# Mutating a minibinder against a DUF4286 domain-containing protein

The target was a DUF4286 domain-containing protein from Nocardiaceae.

Target sequence: MDGMSLYIVQTNAVEGRDDEFNEWYDSTHVPDVLSIDGFESAQRFKRSTALDQPDVPTPPYEYSVLYEVSGDPVAAIDRLRAAVVGGRIELTDAMVPGSGSLLLTSLGSKVLASNRGD

Starting binder sequence: GKSMAEYFLDHLSKKKDLTPEQYEKYKEEFEAMKKNYKSENLLKYAFVFFFEYLGIPAEEALKVLEKQ

Structure prediction before any mutation:
Amino acid sequence: MDGMSLYIVQTNAVEGRDDEFNEWYDSTHVPDVLSIDGFESAQRFKRSTALDQPDVPTPPYEYSVLYEVSGDPVAAIDRLRAAVVGGRIELTDAMVPGSGSLLLTSLGSKVLASNRGD
Amino acid sequence: GKSMAEYFLDHLSKKKDLTPEQYEKYKEEFEAMKKNYKSENLLKYAFVFFFEYLGIPAEEALKVLEKQ
Repeated sequence: MDGMSLYIVQTNAVEGRDDEFNEWYDSTHVPDVLSIDGFESAQRFKRSTALDQPDVPTPPYEYSVLYEVSGDPVAAIDRLRAAVVGGRIELTDAMVPGSGSLLLTSLGSKVLASNRGD
Repeated sequence: GKSMAEYFLDHLSKKKDLTPEQYEKYKEEFEAMKKNYKSENLLKYAFVFFFEYLGIPAEEALKVLEKQ
């Protein structure tokens, strides 16, 4: 959708607790965040090792979520902060404290492959 | 004495210019998180979220919490 922002959040699970972390993220956290006005969709990803090189440091986060955000993305993220402050976001001990995040604004509509193999 | 929220806010003030209004707002927010997250581990994670929102790296926030 035109005008959507992309809010990317990157995190790690506590060593040995990936299953608990992922269950919480999928069953509790994503639904909670999507209940906040402005958060329209979420897609979760795990970092692939397929392109790792022996002499290149690996990125610091193993898990990412990409949220599409409508309207004013700063206001939406502030509503998320307020929900955490208000105790409306269930948190987990299975997540390593700390995250990476990035807010991106749209430069145009999503473009799909349309001519491969025509 | 000084509350936990005031102790954290004094640390935050060393890192950022806070208006008096921001100081009081954040104090109220820290106190709310203390009431809403029952375990110390979950409260720690809520505080790290809060510090990161304010531009303080998680590593630094965790050191502040360890000094409590």

All structures and outcomes were computed rather than measured, with each design judged at its predicted interface.

1. After the binder mutations methionine 4 to isoleucine, glutamate 29 to leucine and leucine 42 to serine, predicted binding deteriorated sharply. In the starting design, Glu29 formed a salt bridge with target Arg81 and touched Val85, Leu42 lay against target Leu91 and Thr92, and Met4 made no lasting contact. The mutant could not be placed reliably on the target, and no single mutation could be blamed. The starting design remained the parent, the best design so far and the basis for the next.

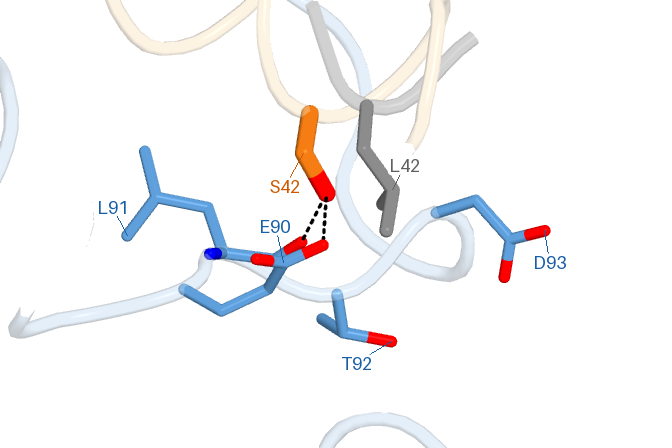
Leucine 42 to serine, with the old side chain gray, the new one orange and target Glu90, Leu91, Thr92 and Asp93 blue. These views use one predicted model apiece and draw its polar contacts as dashes; the discussion ignores those that don't recur across predictions.

2. A design combining alanine 32 to tyrosine, valine 48 to isoleucine and phenylalanine 49 to proline was predicted to underperform the parent badly. Binder Ala32 and Val48 had only grazed the target, whereas Phe49 rested on target Leu91 and Met95. Proline would remove that ring and could distort helix 3, but the mutations were not separated and no dependable complex emerged. None was kept.

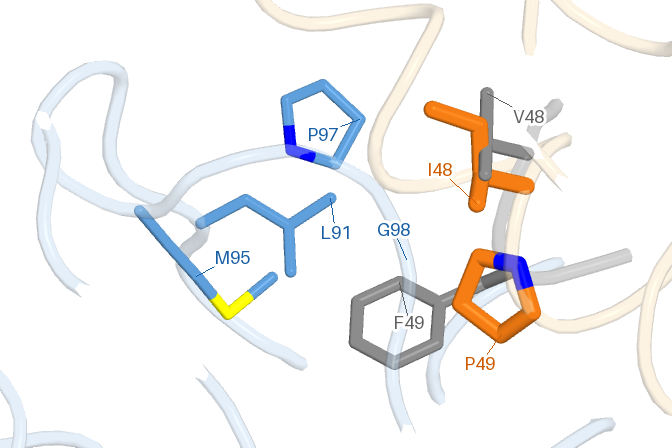
Phenylalanine 49 to proline and valine 48 to isoleucine, overlaid on the parent's pose near target Leu91, Met95, Pro97 and Gly98.

3. With leucine 42 to glutamate alone, modelled binding appeared greatly diminished, and the parent stood. The binder's placement was again uncertain. Since leucine had covered target Leu91 and Thr92, the likely cost was that of burying a charged group against a largely nonpolar patch.

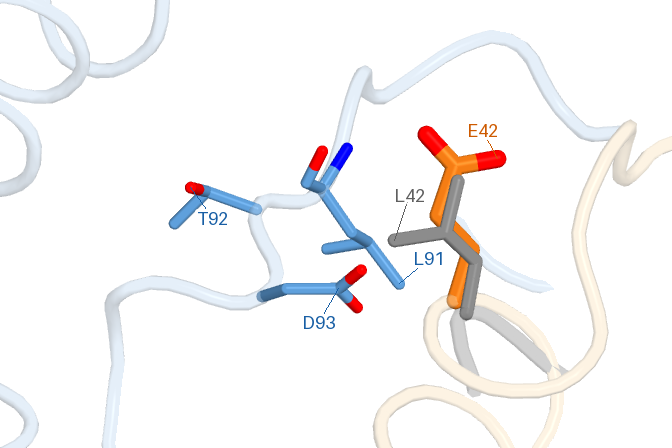
Leucine 42 to glutamate, overlaid on the parent's pose near target Leu91, Thr92 and Asp93.

4. Tyrosine 45 to isoleucine pushed predicted binding upward. On helix 3, the tyrosine had met target Thr92, Asp93 and Pro97. Isoleucine kept Pro97 but exchanged the polar partners for Leu91 and Met95, while binder Lys44 also reached target Pro97. A compact aliphatic side chain seemed better matched to the hydrophobic part of this target loop. This design became the parent.

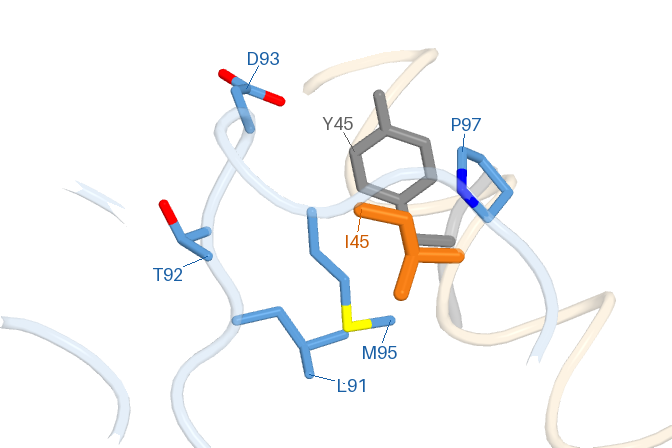
Tyrosine 45 to isoleucine beside target Leu91, Thr92, Asp93, Met95 and Pro97.

5. After isoleucine 45 to phenylalanine, computed binding deteriorated steeply. The ring retained target Met95 and Pro97 but left Leu91 for Thr92 and Asp93, resembling the earlier tyrosine. Because phenylalanine has no hydroxyl, the bulk or shape of the ring was probably the shared drawback. Ile45 stayed.

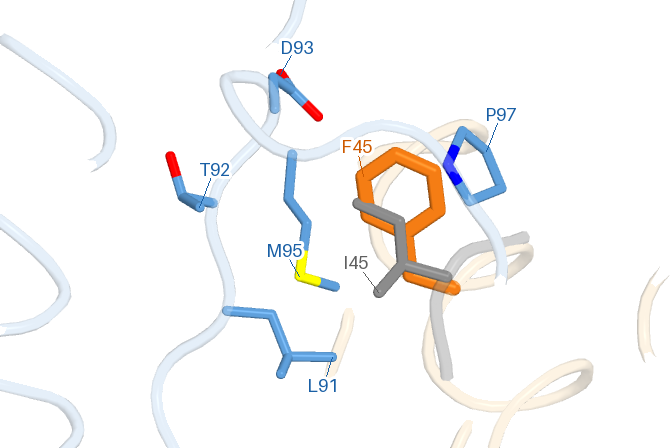
Isoleucine 45 to phenylalanine beside target Leu91, Thr92, Asp93, Met95 and Pro97.

6. The design carrying leucine 42 to isoleucine outperformed the parent in the prediction and replaced it. Both isomers touched target Leu91, Thr92 and Asp93, and binder Ile45 lost its contact with Leu91, so the contacts did not explain the gain. Branching nearer the backbone may have given a closer fit while preserving the nonpolar character that serine and glutamate lacked.

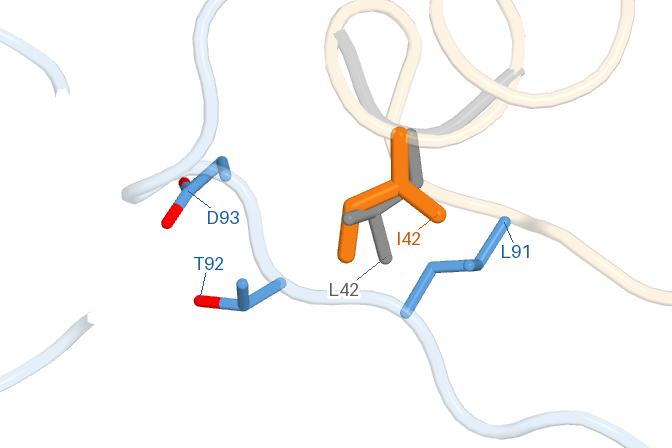
Leucine 42 to isoleucine beside target Leu91, Thr92 and Asp93.

7. In the presence of lysine 14 to valine, predicted binding appeared essentially unaffected. Neither side chain at this helix 1 position engaged the target steadily, which probably explains why removing the charge mattered little. The mutation was not carried forward.

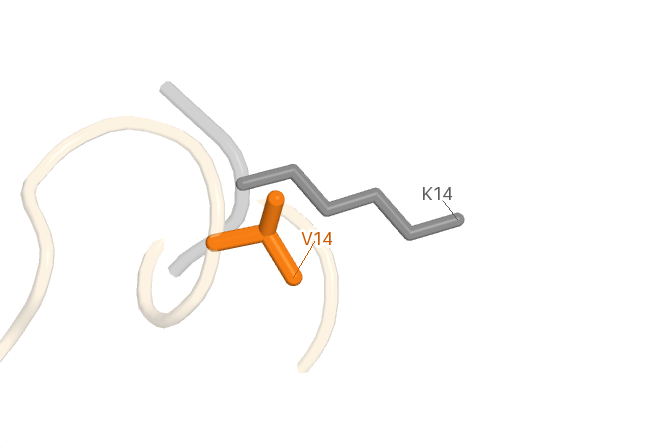
Lysine 14 to valine, with no target residue near enough to be drawn.

8. Tyrosine 26 to lysine drove computed binding far downward and was discarded. Neither residue at this helix 2 position held a contact with the target, yet the interface shifted. Binder Glu52 lost target Gly98 and Ser99, while binder Ser39 and Asn41 gained hydrogen bonds to target Asp93. Tyr26 may have supported the arrangement of the binder's own helices, a role poorly suited to a flexible, charged side chain.

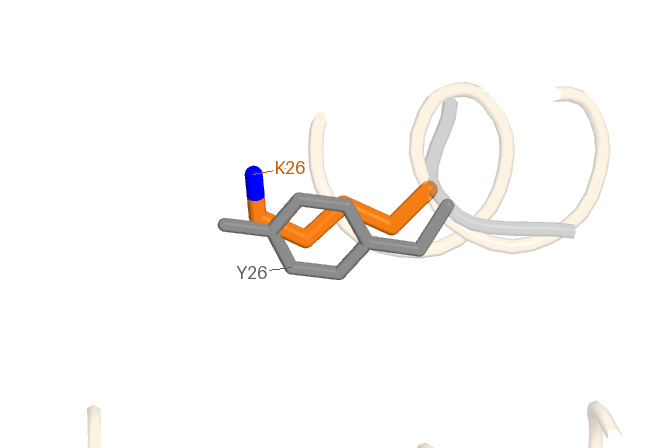
Tyrosine 26 to lysine, with no target residue close enough to show.

9. After tyrosine 53 to phenylalanine, predicted binding remained comparable. The helix 3 tyrosine lay against target Ile77, Asp78 and Arg81 and hydrogen-bonded to Asp78. Phenylalanine gave up Asp78, kept Ile77 and Arg81, and added Leu80 and Val84. The hydrogen bond therefore seemed dispensable, perhaps offset by extra nonpolar contact. The parent kept Tyr53.

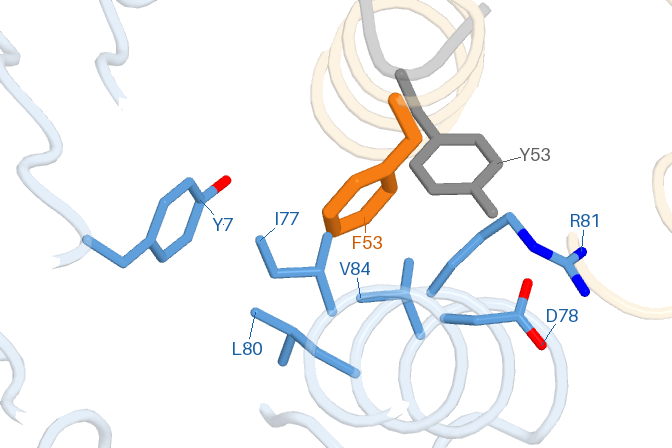
Tyrosine 53 to phenylalanine among target Ile77, Asp78, Leu80, Arg81 and Val84.

10. With glutamate 52 to phenylalanine, the binder was predicted to fall far short of the parent. Glu52, on helix 3, had touched target Gly98 and hydrogen-bonded to the backbone and side chain of Ser99. The ring instead met target Tyr7, Gly100 and Ser101, and binder Phe49 moved from target Leu80 and Val84 to Met95. The new packing apparently could not replace the polar attachment, and the mutation was dropped.

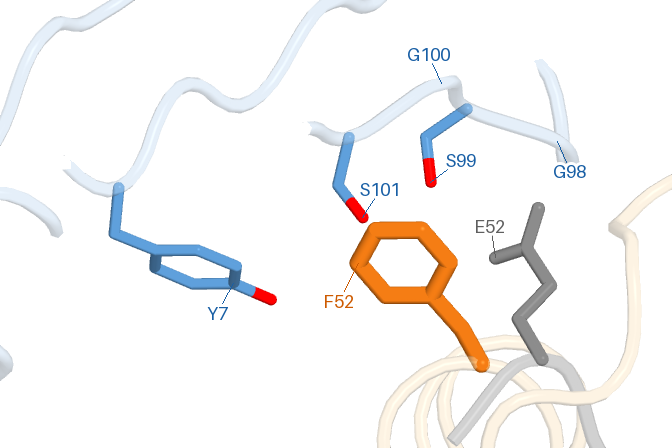
Glutamate 52 to phenylalanine near target Tyr7, Gly98, Ser99, Gly100 and Ser101.

11. With alanine 32 to tyrosine, tyrosine 37 to leucine and phenylalanine 50 to leucine together, modelled binding appeared much diminished. Tyr37, in a binder loop, had hydrogen-bonded to the backbone of target Val84 and Ile89 while nestling against Val84, Gly87 and Leu91. Leucine there merely brushed Gly87. Binder Leu50 scarcely reached target Arg81 and Val85, and binder Asn36 lost its hydrogen bonds. New bonds, including that from Tyr32 to the backbone of target Gly86, seemed insufficient compensation. Losing Tyr37 was a plausible cause, though not isolated, and the parent was retained.

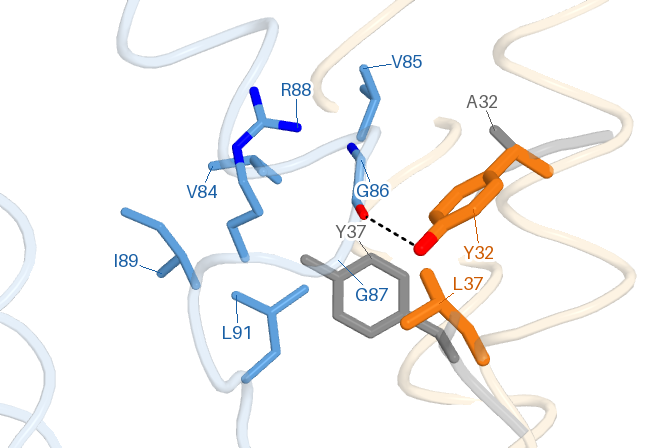
Tyrosine 37 to leucine and alanine 32 to tyrosine near target Val84 through Ile89 and Leu91.

12. Asparagine 36 to arginine pushed predicted binding sharply downward. From helix 2, asparagine had hydrogen-bonded to the backbone of target Val85 and Gly86. Arginine kept the bond to Val85 but only leaned on Gly86 and Gly87, and binder Glu52 lost its backbone bond to target Ser99. The longer side chain may have displaced the binder where a short amide had fitted the end of the target helix. Asn36 stayed.

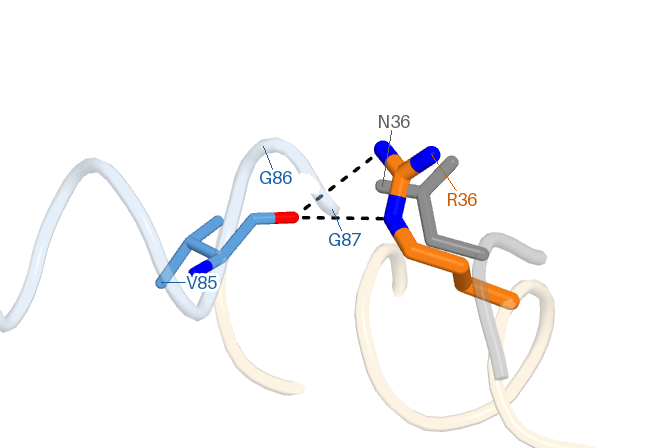
Asparagine 36 to arginine beside target Val85, Gly86 and Gly87.

13. After glutamate 29 to lysine, computed binding remained comparable, and the parent was unchanged. This helix 2 mutation replaced a salt bridge to target Arg81 with a nearby like charge, while contact with target Val85 persisted. The salt bridge may have contributed little, as is common for exposed pairs. Other shifts may also have compensated, since binder Lys25 moved away from target Arg81 and binder Ser39 gained a hydrogen bond to target Asp93.

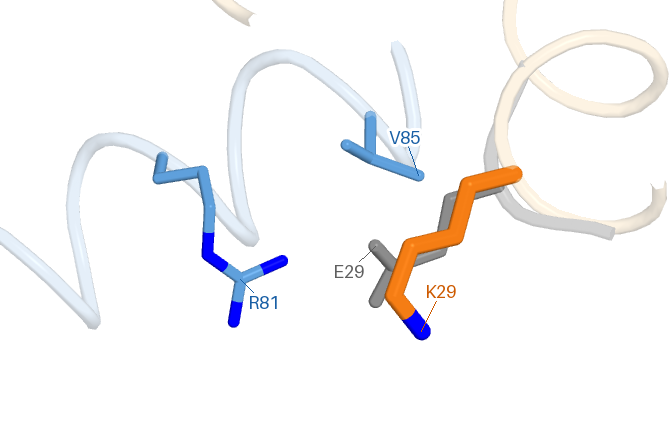
Glutamate 29 to lysine beside target Arg81 and Val85.

14. The design with tyrosine 53 to asparagine underperformed the parent in the prediction and was set aside. Asparagine reached only target Arg81, losing Ile77 and Asp78. Given that phenylalanine had been tolerated, this position seemed to depend more on a large ring spanning the target helix than on a polar group.

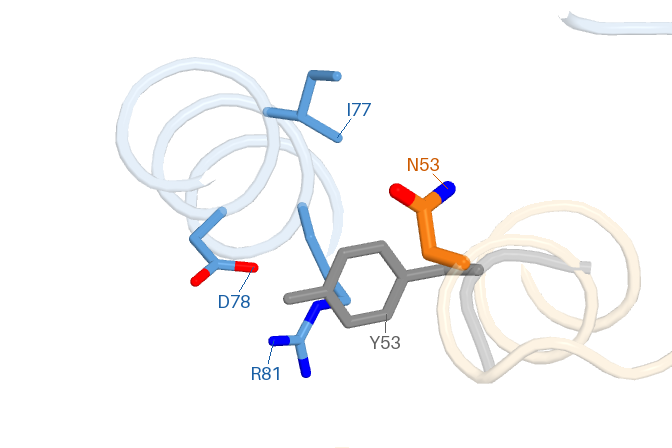
Tyrosine 53 to asparagine beside target Ile77, Asp78 and Arg81.

15. In the presence of methionine 33 to leucine, phenylalanine 47 to leucine and glutamate 52 to glutamine, predicted binding appeared enhanced. On helix 2, Leu33 touched target Val84 as well as the Val85 that methionine had reached. Position 47 had no steady target contact before or after. Gln52 preserved the hydrogen bond to the backbone of target Ser99, though not the contacts with its side chain or Gly98. Binder Ile42 also lost target Thr92, and binder Phe49 lost target Leu80. Better coverage of the valines may have helped, but no mutation could be credited alone. All three passed into the new parent.

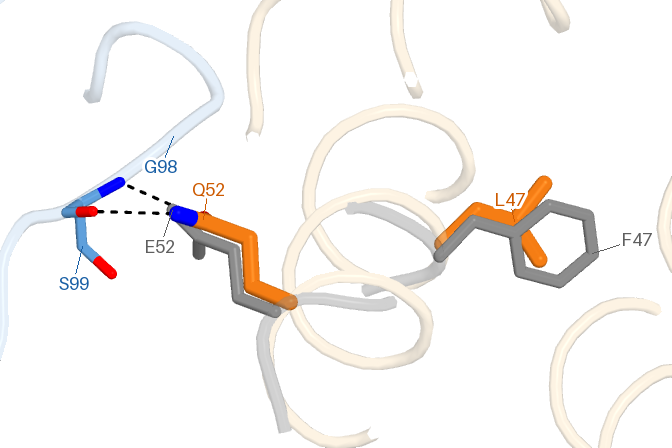
Glutamate 52 to glutamine and phenylalanine 47 to leucine, with target Gly98 and Ser99.

16. Alanine 58 to phenylalanine sent computed binding steeply downward and was not kept. On helix 4, alanine had only skimmed target Gly98, whereas the ring pressed on Pro97 and Gly98. The added contact did not itself explain the decline, although there may have been too little room for a ring beside this loop.

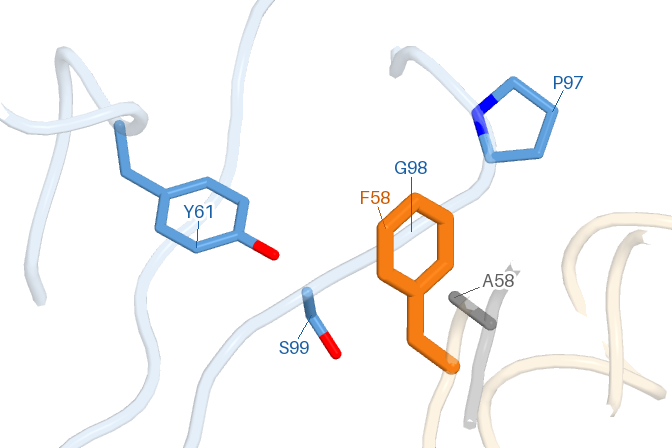
Alanine 58 to phenylalanine near target Tyr61, Pro97, Gly98 and Ser99.

Design 15 was the best overall, with a confidently modelled interface and far better predicted binding than the start. It carried Leu33, Ile42, Ile45, Leu47 and Gln52.

Final binder sequence: GKSMAEYFLDHLSKKKDLTPEQYEKYKEEFEALKKNYKSENILKIALVFFFQYLGIPAEEALKVLEKQ

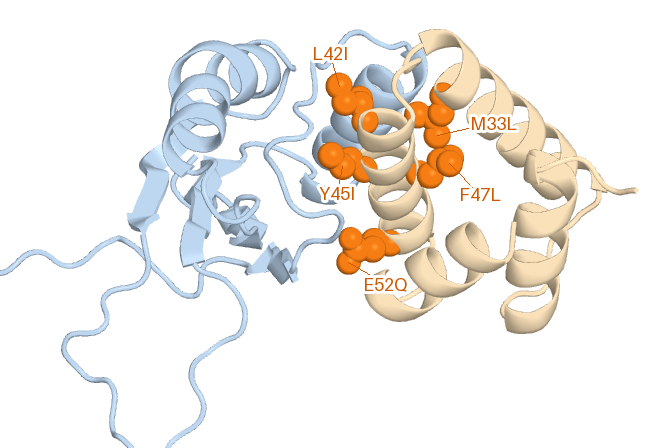
The final complex, with the target pale blue, the binder pale orange and the side chains that differ from the start as orange spheres.

For this target, the predictions favored compact aliphatic side chains against the loop from Leu91 to Pro97, with isoleucine the best tried at binder positions 42 and 45. They favored an aromatic ring at binder position 53, across target Ile77 and Arg81. The best design also bonded to the target backbone through a short amide at 36, tyrosine at 37 and a polar side chain at 52, and covered target Val84 and Val85 with leucine at 33, although the evidence for Tyr37, Leu33 and Gln52 came from combined mutations. The sign of the charge at binder position 29 mattered little. The predictions disfavored glutamate at 42, rings at 45, 52 and 58, arginine at 36, a small polar residue at 53 and, less certainly, proline at 49. They also favored keeping binder Tyr26 over lysine, even though it made no steady contact with the target.